# Fitting a minibinder to a helical surface of DnaJ

This site poses a problem of mixed chemistry. Aromatic and aliphatic side chains lie among charged and polar groups, so a binder must cover the greasy patches while finding partners for any polar atoms it shields from water. The target is the molecular chaperone DnaJ from Puniceicoccales, possibly just one domain of it, and the binder is a 93-residue miniprotein.

Target sequence: MKKSQIFQTKVDEQPDNSLFRFSLGQALHEEGAASESIPHLQHCADSREDWMLPRILLGKALLQAGRPSEAKPILEKALNLAVEQHHDDPAGELRALIADL

Starting binder sequence: MSEEKRERILELLEELREVARRMAASRGYGRHEQNVRLIAERIREEVERDEPGEAEERLSDLLLTLEGFFDQKTGFSEALFYFIEAMEEVLRR

Predicted structure:
């Protein structure tokens, strides 16, 4: 059974569990189905203003879906969080992604 | 759950919180420390809530989630899998 199928079942049982949503979104990215992660990662981002990692994945999924204008503000927020939270490697990655938009 | 199980879980939880602190101080693993801290917070909440028939199932789901964050063997992944195995043993009792 795919990891995404396992977490899809958990999300169906508890749709407001943002950790399950994150796990589903991450699994969809790993499985080459990043576009399908968008609603789940949006839920994560909406649930906590300080949660960097789902914003990175959401921005990347939006880029892969051909929606760069939606991705840009999300990636910019993720960069602010990376800087504030002292995540230097993610900050460098995000600066590079944003520069190409 | 029993008092013994609760006490053991709280001991393991302090080990997980220490792993998160080491991740936060490390190069290259800092991006995941927030997720580990969120898991630790949820574990504590479930232990304090301790609803019969729900707490152990919800704890098992949190362990599945924690395992899912990491798919590579590293120094931190070994500590996290040790934590998961120890928790699973406690929950089986």
């Amino acid at each position: 059974m795919k990891k995404s199928q396992i977490f899809q079942t958990k999300v169906d049982e508890q749709p407001d569990n943002s950790l399950f949503r994150f796990s589903l979104g991450q699994a969809l990215h790993e499985e080459g189905a990043a576009s399908e992660s968008i609603p789940h990662l949006q839920h994560c981002a909406d649930s906590r203003e300080d949660w960097m990692l789902p914003r990175i994945l959401l921005g990347k999924a939006l880029l892969q879906a051909g929606r760069p204008s939606e991705a840009k503000p999300i990636l910019e927020k993720a960069l602010n969080l990376a800087v504030e939270q002292h995540h230097d490697d993610p900050a460098g990655e995000l600066r590079a992604l944003i520069a190409d938009l | 759950m029993s008092e013994e199980k609760r006490e053991r879980i709280l001991e393991l939880l302090e080990e997980l919180r220490e792993v998160a602190r080491r991740m936060a101080a490390s190069r290259g693993y800092g991006r995941h420390e927030q997720n580990v801290r969120l898991i630790a917070e949820r574990i504590r909440e479930e232990v304090e809530r301790d609803e019969p028939g729900e707490a152990e199932e919800r704890l098992s789901d949190l362990l599945l989630t924690l395992e899912g964050f990491f798919d590579q063997k590293t120094g931190f992944s070994e500590a996290l899998f040790y934590f998961i195995e120890a928790m699973e043993e406690v929950l089986r009792r």

All structures and binding effects here are model predictions, and experiments might show something different. Each mutant is made from, and compared with, the parent sequence, meaning the best design so far. Substitutions are always in the binder, and target residues are marked as such.

## The loop before helix 2 and the main helical face

Would R31→E + R42→V + G68→D make a stronger or a weaker candidate for binding? Weaker, the prediction suggests. D68 gains a salt bridge to target K3, and V42 still rests against target L19, but position 31 loses its salt bridge to target E93. Putting an acid near that glutamate may outweigh the gain, though the substitutions cannot be judged separately.

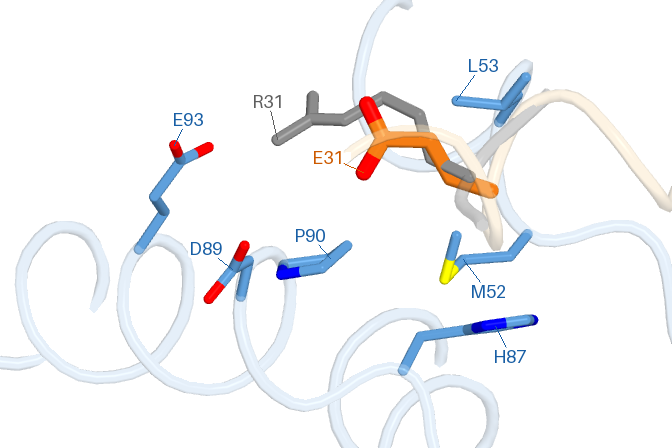
R31→E near target L53, P90 and E93, with the old side chain gray, the new one orange and target residues blue. Throughout, dashed lines are the polar contacts of just the one model drawn; the discussion ignores those that don't recur across predictions.

True or false: N35→D + L64→H + T65→V changes binding very little. False; predicted binding deteriorates. D35 keeps the hydrogen bond to target W51, and position 65 shifts from target L19 to F20. H64 only grazes target F7, which leucine covered, so lost hydrophobic contact is one plausible cause.

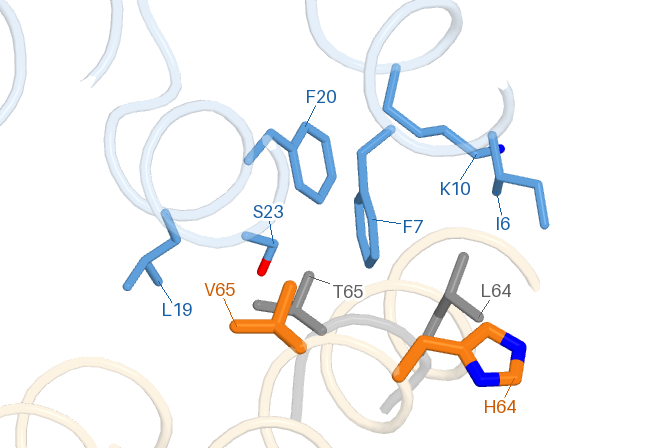
T65→V + L64→H near target F7, L19 and F20.

Does R31→G + Q34→A + D61→E compromise binding relative to the parent sequence? Yes, severely in the model. The salt bridges to target E93 and K10 disappear. Alanine also cannot reproduce the way Q34 lies against target W51 while hydrogen bonding to the backbone of target D50. Any of these losses could contribute.

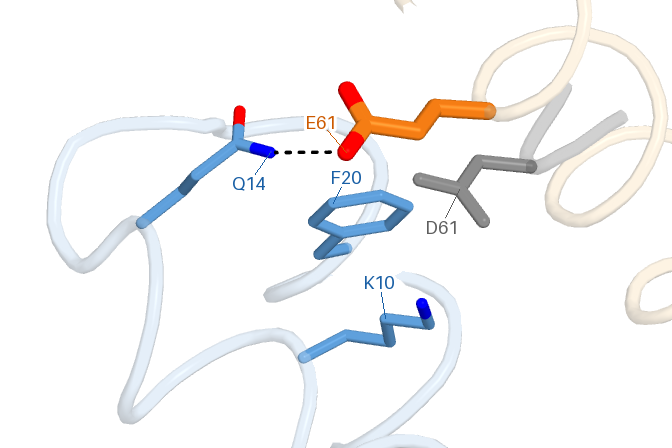
D61→E near target K10, Q14 and F20.

Would G30→K give a stronger or a weaker binder? Neither; it is predicted to be equivalent. A backbone hydrogen bond to target H87 gives way to lysine contacts with target H86 and H87, apparently an even exchange. The substitution is not kept.

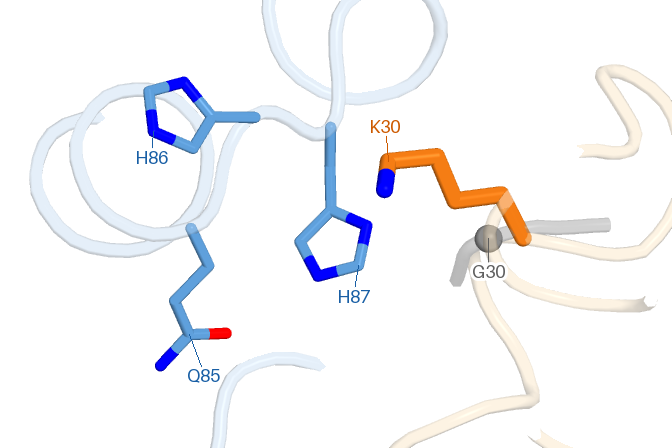
G30→K beside target Q85, H86 and H87.

True or false: E33→Q + R42→K + D61→P makes little difference to binding. False; computed binding falls sharply, and the mutant has no reliable placement on the target. Proline removes the acid that paired with target K10 and, lacking a backbone NH, probably disrupts helix 3. That makes it a likelier cause than its milder companions.

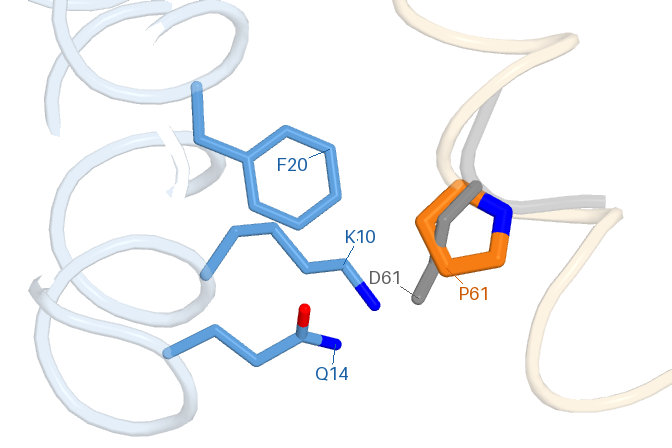
D61→P with target K10, Q14 and F20.

Does E33→T + Q34→F + T65→L compromise binding? Yes, the expected loss is large. F34 lies against target R48, D50 and W51, and L65 spans target L19 and F20. Phenylalanine cannot hydrogen bond to the target backbone as glutamine did, however, and binder G68 loses its bonds to target K3 and Q26. The added packing seems poor compensation.

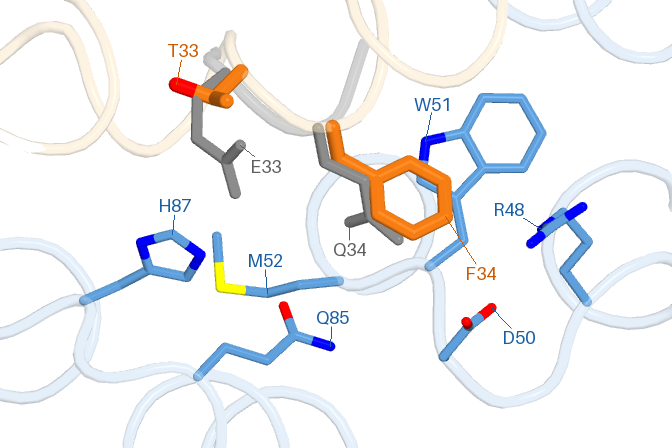
Q34→F + E33→T near target D50, W51 and H87.

## Helices 2 and 3 around the hydrophobic patch

Is the L62→P mutant a stronger or a weaker candidate? Far weaker, by prediction, with no dependable bound structure. L62 makes only glancing contact with target L19, so the damage probably comes from proline distorting helix 3, which positions several other interface residues.

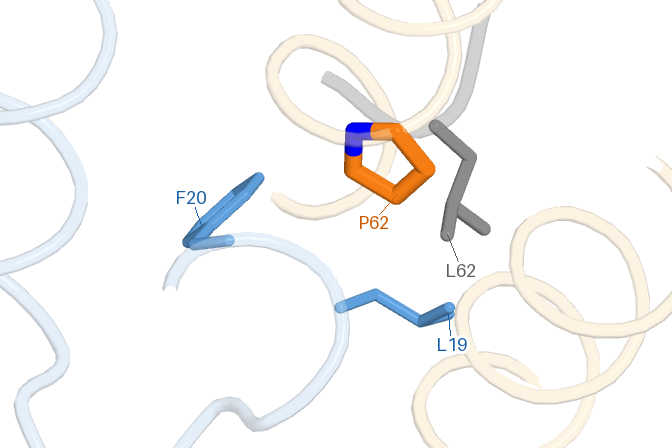
L62→P laid onto the parent's pose, beside target L19 and F20.

True or false: H32→W leaves binding much as it is. True, as modelled. Histidine only brushes target L53, whereas tryptophan reaches target F22, Q26 and L53. Meanwhile binder F69 loses contact with target F22, and binder G68 loses its hydrogen bonds to the target. Gains and losses may cancel, and the parent sequence stays.

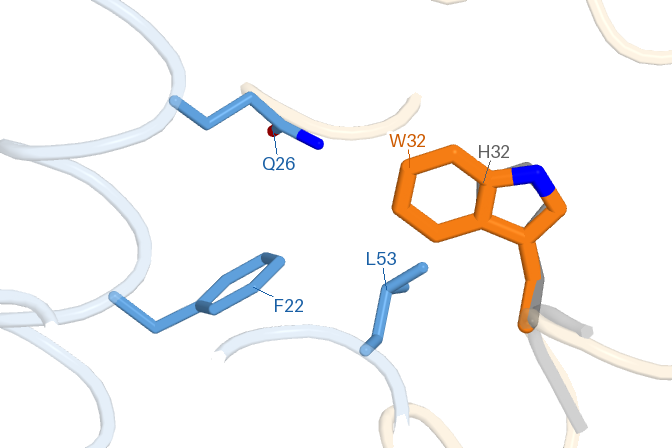
H32→W among target F22, Q26 and L53.

Does L38→A + I39→G + T65→N impair binding? Yes, predicted binding drops steeply, and no convincing complex emerges. In the parent sequence, L38 sits against target L19, R48 and W51, while T65 and, marginally, I39 also meet target L19. Smaller or more polar replacements probably uncover this patch, and glycine may loosen helix 2.

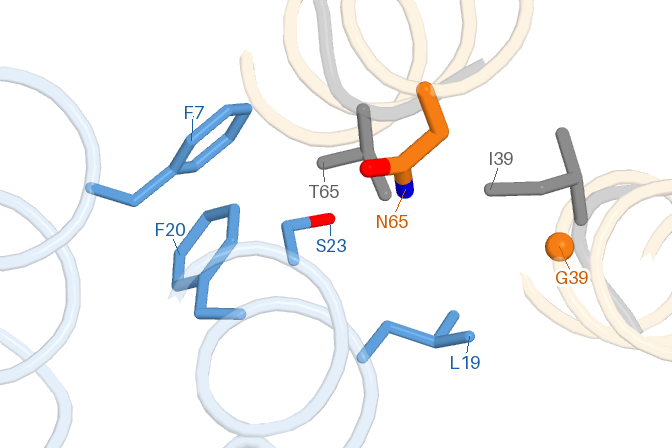
T65→N + I39→G laid onto the parent's pose, near target L19, F20 and S23.

Would R42→E + D61→E + D71→I strengthen or weaken binding? It is expected to weaken it greatly. In the parent sequence, R42 touches target L19, D61 pairs with target K10, and D71 has no steady partner. The longer E61 may fit its site poorly, but the mutant's placement is too uncertain for contacts to explain the result.

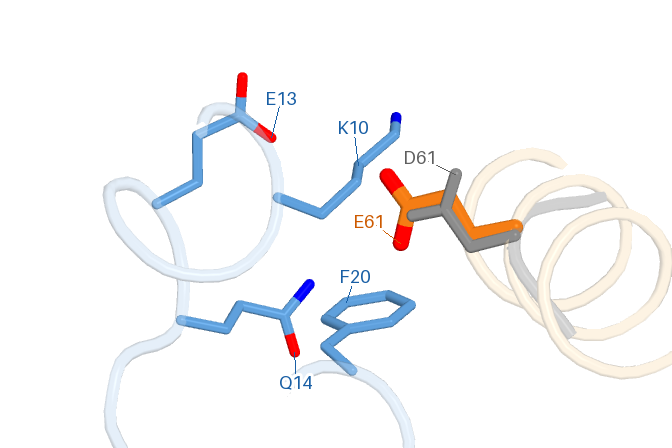
D61→E laid onto the parent's pose, near target K10, E13 and F20.

True or false: G30→R + R31→Y + T65→L hardly alters binding. True, according to the prediction, and nothing is carried forward. The salt bridge to target E93 goes, but Y31 spreads over target M52, L53, H87 and P90. R30 bonds to the backbone of target H86, and L65 adds contact with target F20. New interactions can apparently make up for that ion pair.

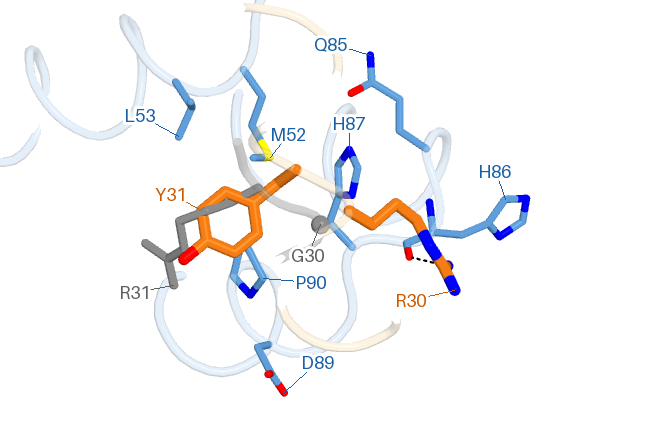
R31→Y + G30→R near target M52, L53, H86, H87 and P90.

Does N35→W compromise binding? Yes, computed binding is weaker. Tryptophan meets target F22 but gives up asparagine's hydrogen bond to target W51, and binder G68 loses its bond to target Q26. Since this substitution comes alone, it suggests that a compact polar group suits position 35 better than a bulky ring.

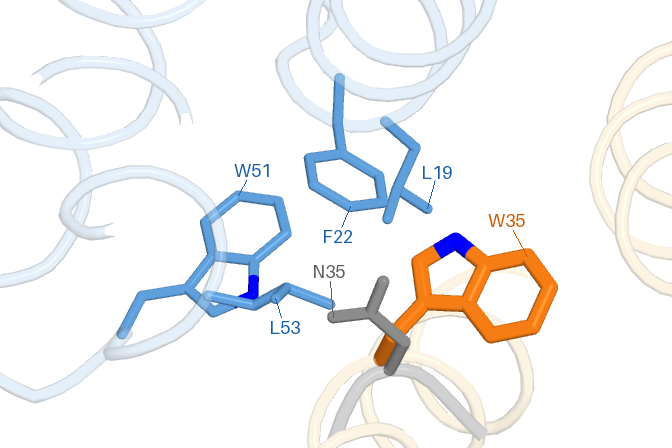
N35→W among target L19, F22, W51 and L53.

## The flanking loops and the helices they join

Would R27→M + E33→D + Q34→F be a stronger or a weaker candidate? Much weaker, the model indicates. M27 settles against target D89, and position 33 remains marginal. F34 again forfeits the hydrogen bond to the backbone of target D50. This recurrence points to a role for glutamine, although position 34 has not been changed alone.

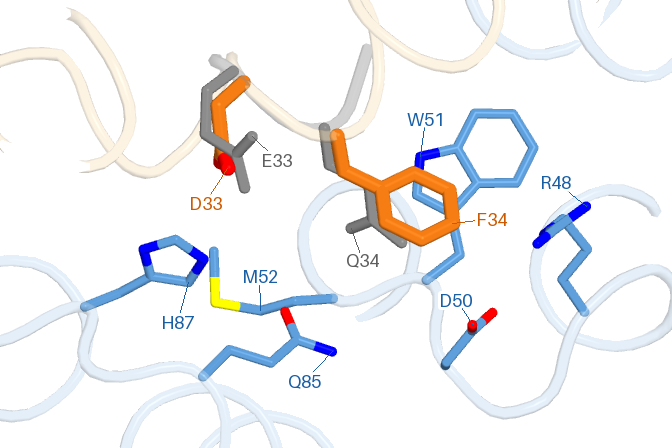
Q34→F + E33→D near target R48, D50, W51 and H87.

True or false: L64→N + G68→D + D71→N has little effect on binding. False; modelled binding deteriorates badly, leaving no trustworthy arrangement to inspect. Asparagine replaces the leucine that covers target F7. This mutant fares worse than the earlier one containing D68, which is consistent with a need for hydrophobicity at position 64, though other substitutions differ too.

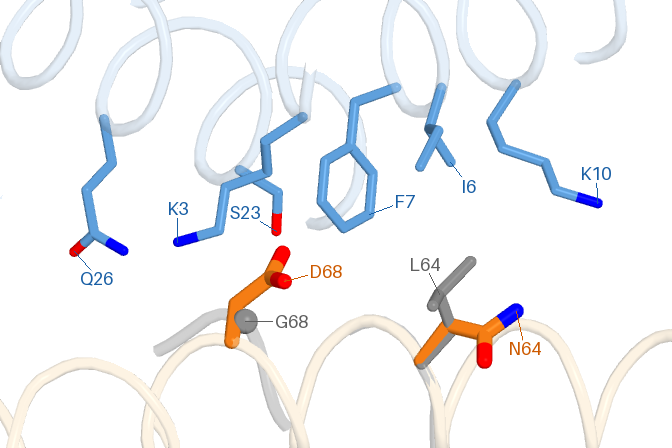
G68→D + L64→N laid onto the parent's pose, near target K3, F7, S23 and Q26.

Does F83→L compromise binding? No, it is a predicted improvement, and this mutant becomes the parent sequence. Position 83 lies in helix 4, where neither side chain makes lasting contact with the target. Contacts therefore do not explain the gain; a change in the binder's internal packing is one possibility.

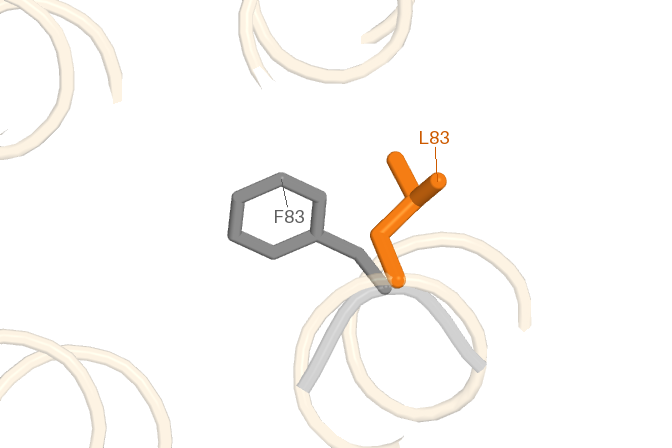
F83→L, with no target residue close enough to be drawn.

Would T65→A + G68→S + D71→E bind more strongly or more weakly than this parent sequence? More strongly, by prediction, and all three substitutions are kept. S68 retains the backbone hydrogen bond to target Q26, loses the one to target K3, and now bonds to target S23 and touches target F7. Position 65 shifts from target L19 to F20, which binder L62 also meets. E71, like D71, sits near the like charge of target E30. Small side chains may let helix 3 seat closely, but no substitution can take sole credit.

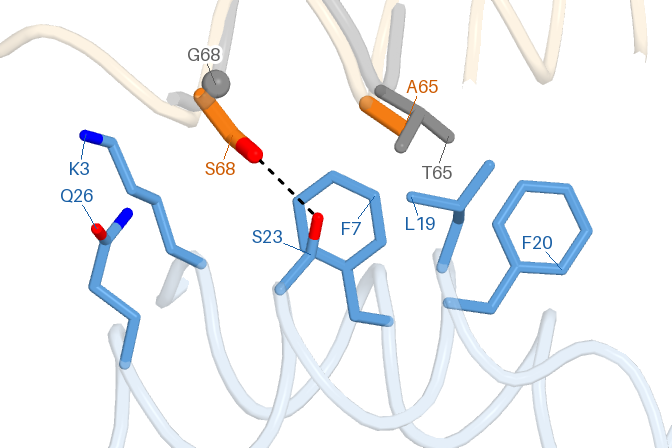
G68→S + T65→A near target F7, F20, S23 and Q26.

## The two ends of helix 2

True or false: R31→P + I39→M + R42→F changes binding very little. False; the computed loss is large. P31 touches target M52, L53 and P90 but cannot pair with target E93. M39 and F42 both meet target L19, yet the hydrogen bond from R42 to target N17 is gone, as is binder H32's contact with target L53. Lost polar partners and a constrained loop may both matter.

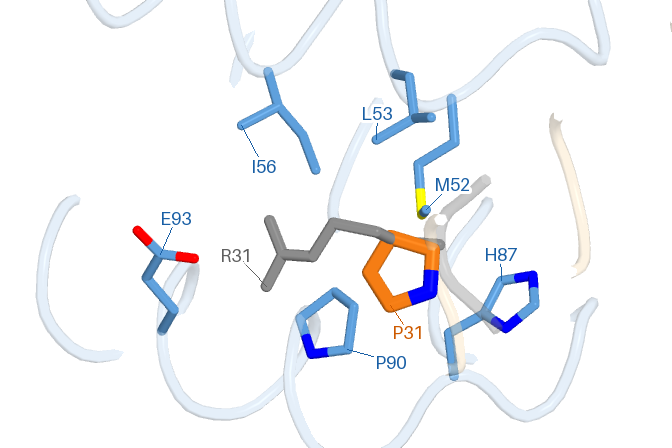
R31→P near target M52, L53, P90 and E93.

Does L38→F + R42→E + E71→Q compromise binding? No, predicted binding improves, and the mutant becomes the parent sequence. F38 offers a larger surface to the same target residues, L19, R48 and W51. E42 keeps the bond to target N17 and touches target L19, while neutral Q71 replaces a likely repulsion from target E30 with a hydrogen bond. Binder R27 and E41 also gain salt bridges to target D88 and R48, respectively. E42 appeared earlier in a much poorer mutant, a reminder that a group's outcome need not describe each member.

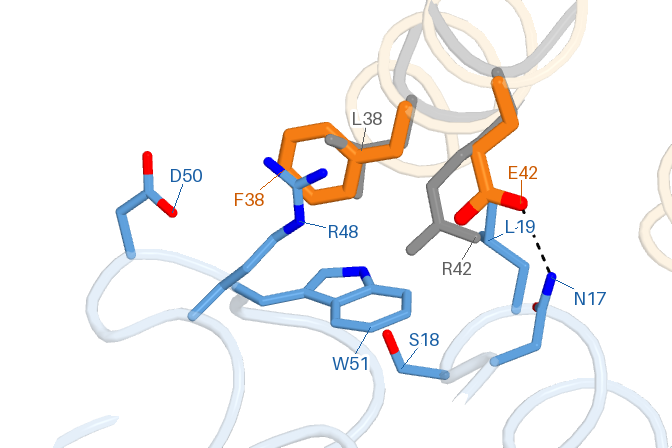
L38→F + R42→E near target N17, L19, R48 and W51.

Would Q34→N + E42→F + L62→W make a stronger or a weaker candidate? Far weaker, it seems from the model, which finds no secure way to place it. Asparagine may be too short to reach the backbone of target D50 and M52 as Q34 does. F42 has no side-chain group to bond with target N17, and W62 could crowd target F20. None is kept.

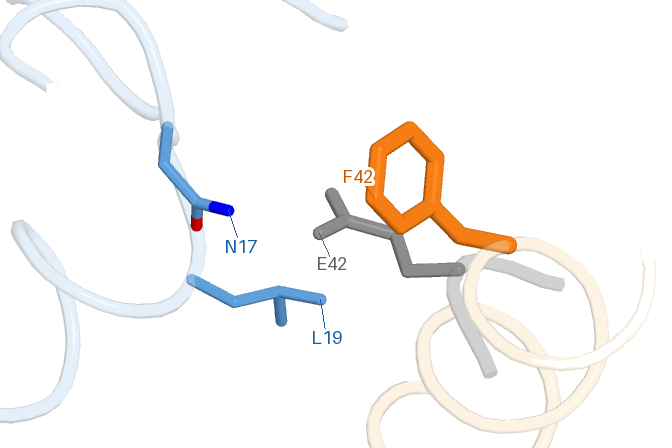
E42→F laid onto the parent's pose, beside target N17 and L19.

## The whole interface

The best design carries L38→F + R42→E + T65→A + G68→S + D71→Q + F83→L and is predicted to bind far better than the starting binder.

Final sequence: MSEEKRERILELLEELREVARRMAASRGYGRHEQNVRFIAEEIREEVERDEPGEAEERLSDLLLALESFFQQKTGFSEALFYLIEAMEEVLRR

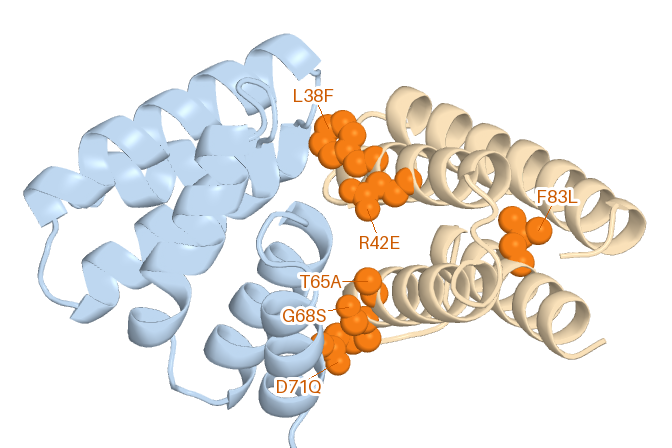
The final complex, with the target pale blue, the binder pale orange and side chains that differ from the start as orange spheres.

On helix 2, the predictions favor hydrophobic cover flanked by well-placed polar groups. A large nonpolar residue at 38 covers target L19 and W51, glutamine at 34 reaches the target backbone, and asparagine at 35 bonds to target W51. E41 pairs with target R48, and a polar residue at 42 meets target N17. In the preceding loop, R27 and R31 complement target D88 and E93, although tyrosine at 31 is tolerated in one combination.

Along helix 3, they favor aspartate at 61 for target K10, and hydrophobic residues at 62, 64 and 69 for target F20, F7 and F22, respectively. Small residues suit 65 and 68, with serine at 68 bonding to target S23. Beyond that helix, the favored design has a neutral amide at 71 facing target E30, and leucine at 83, away from the interface.

The predictions argue against proline in helix 3, a bulky ring at 35, and combinations that replace Q34, put polar groups at 64 or strip the cover from target L19. Extra hydrophobic bulk is generally a poor trade here when it costs a well-placed hydrogen bond on helix 2.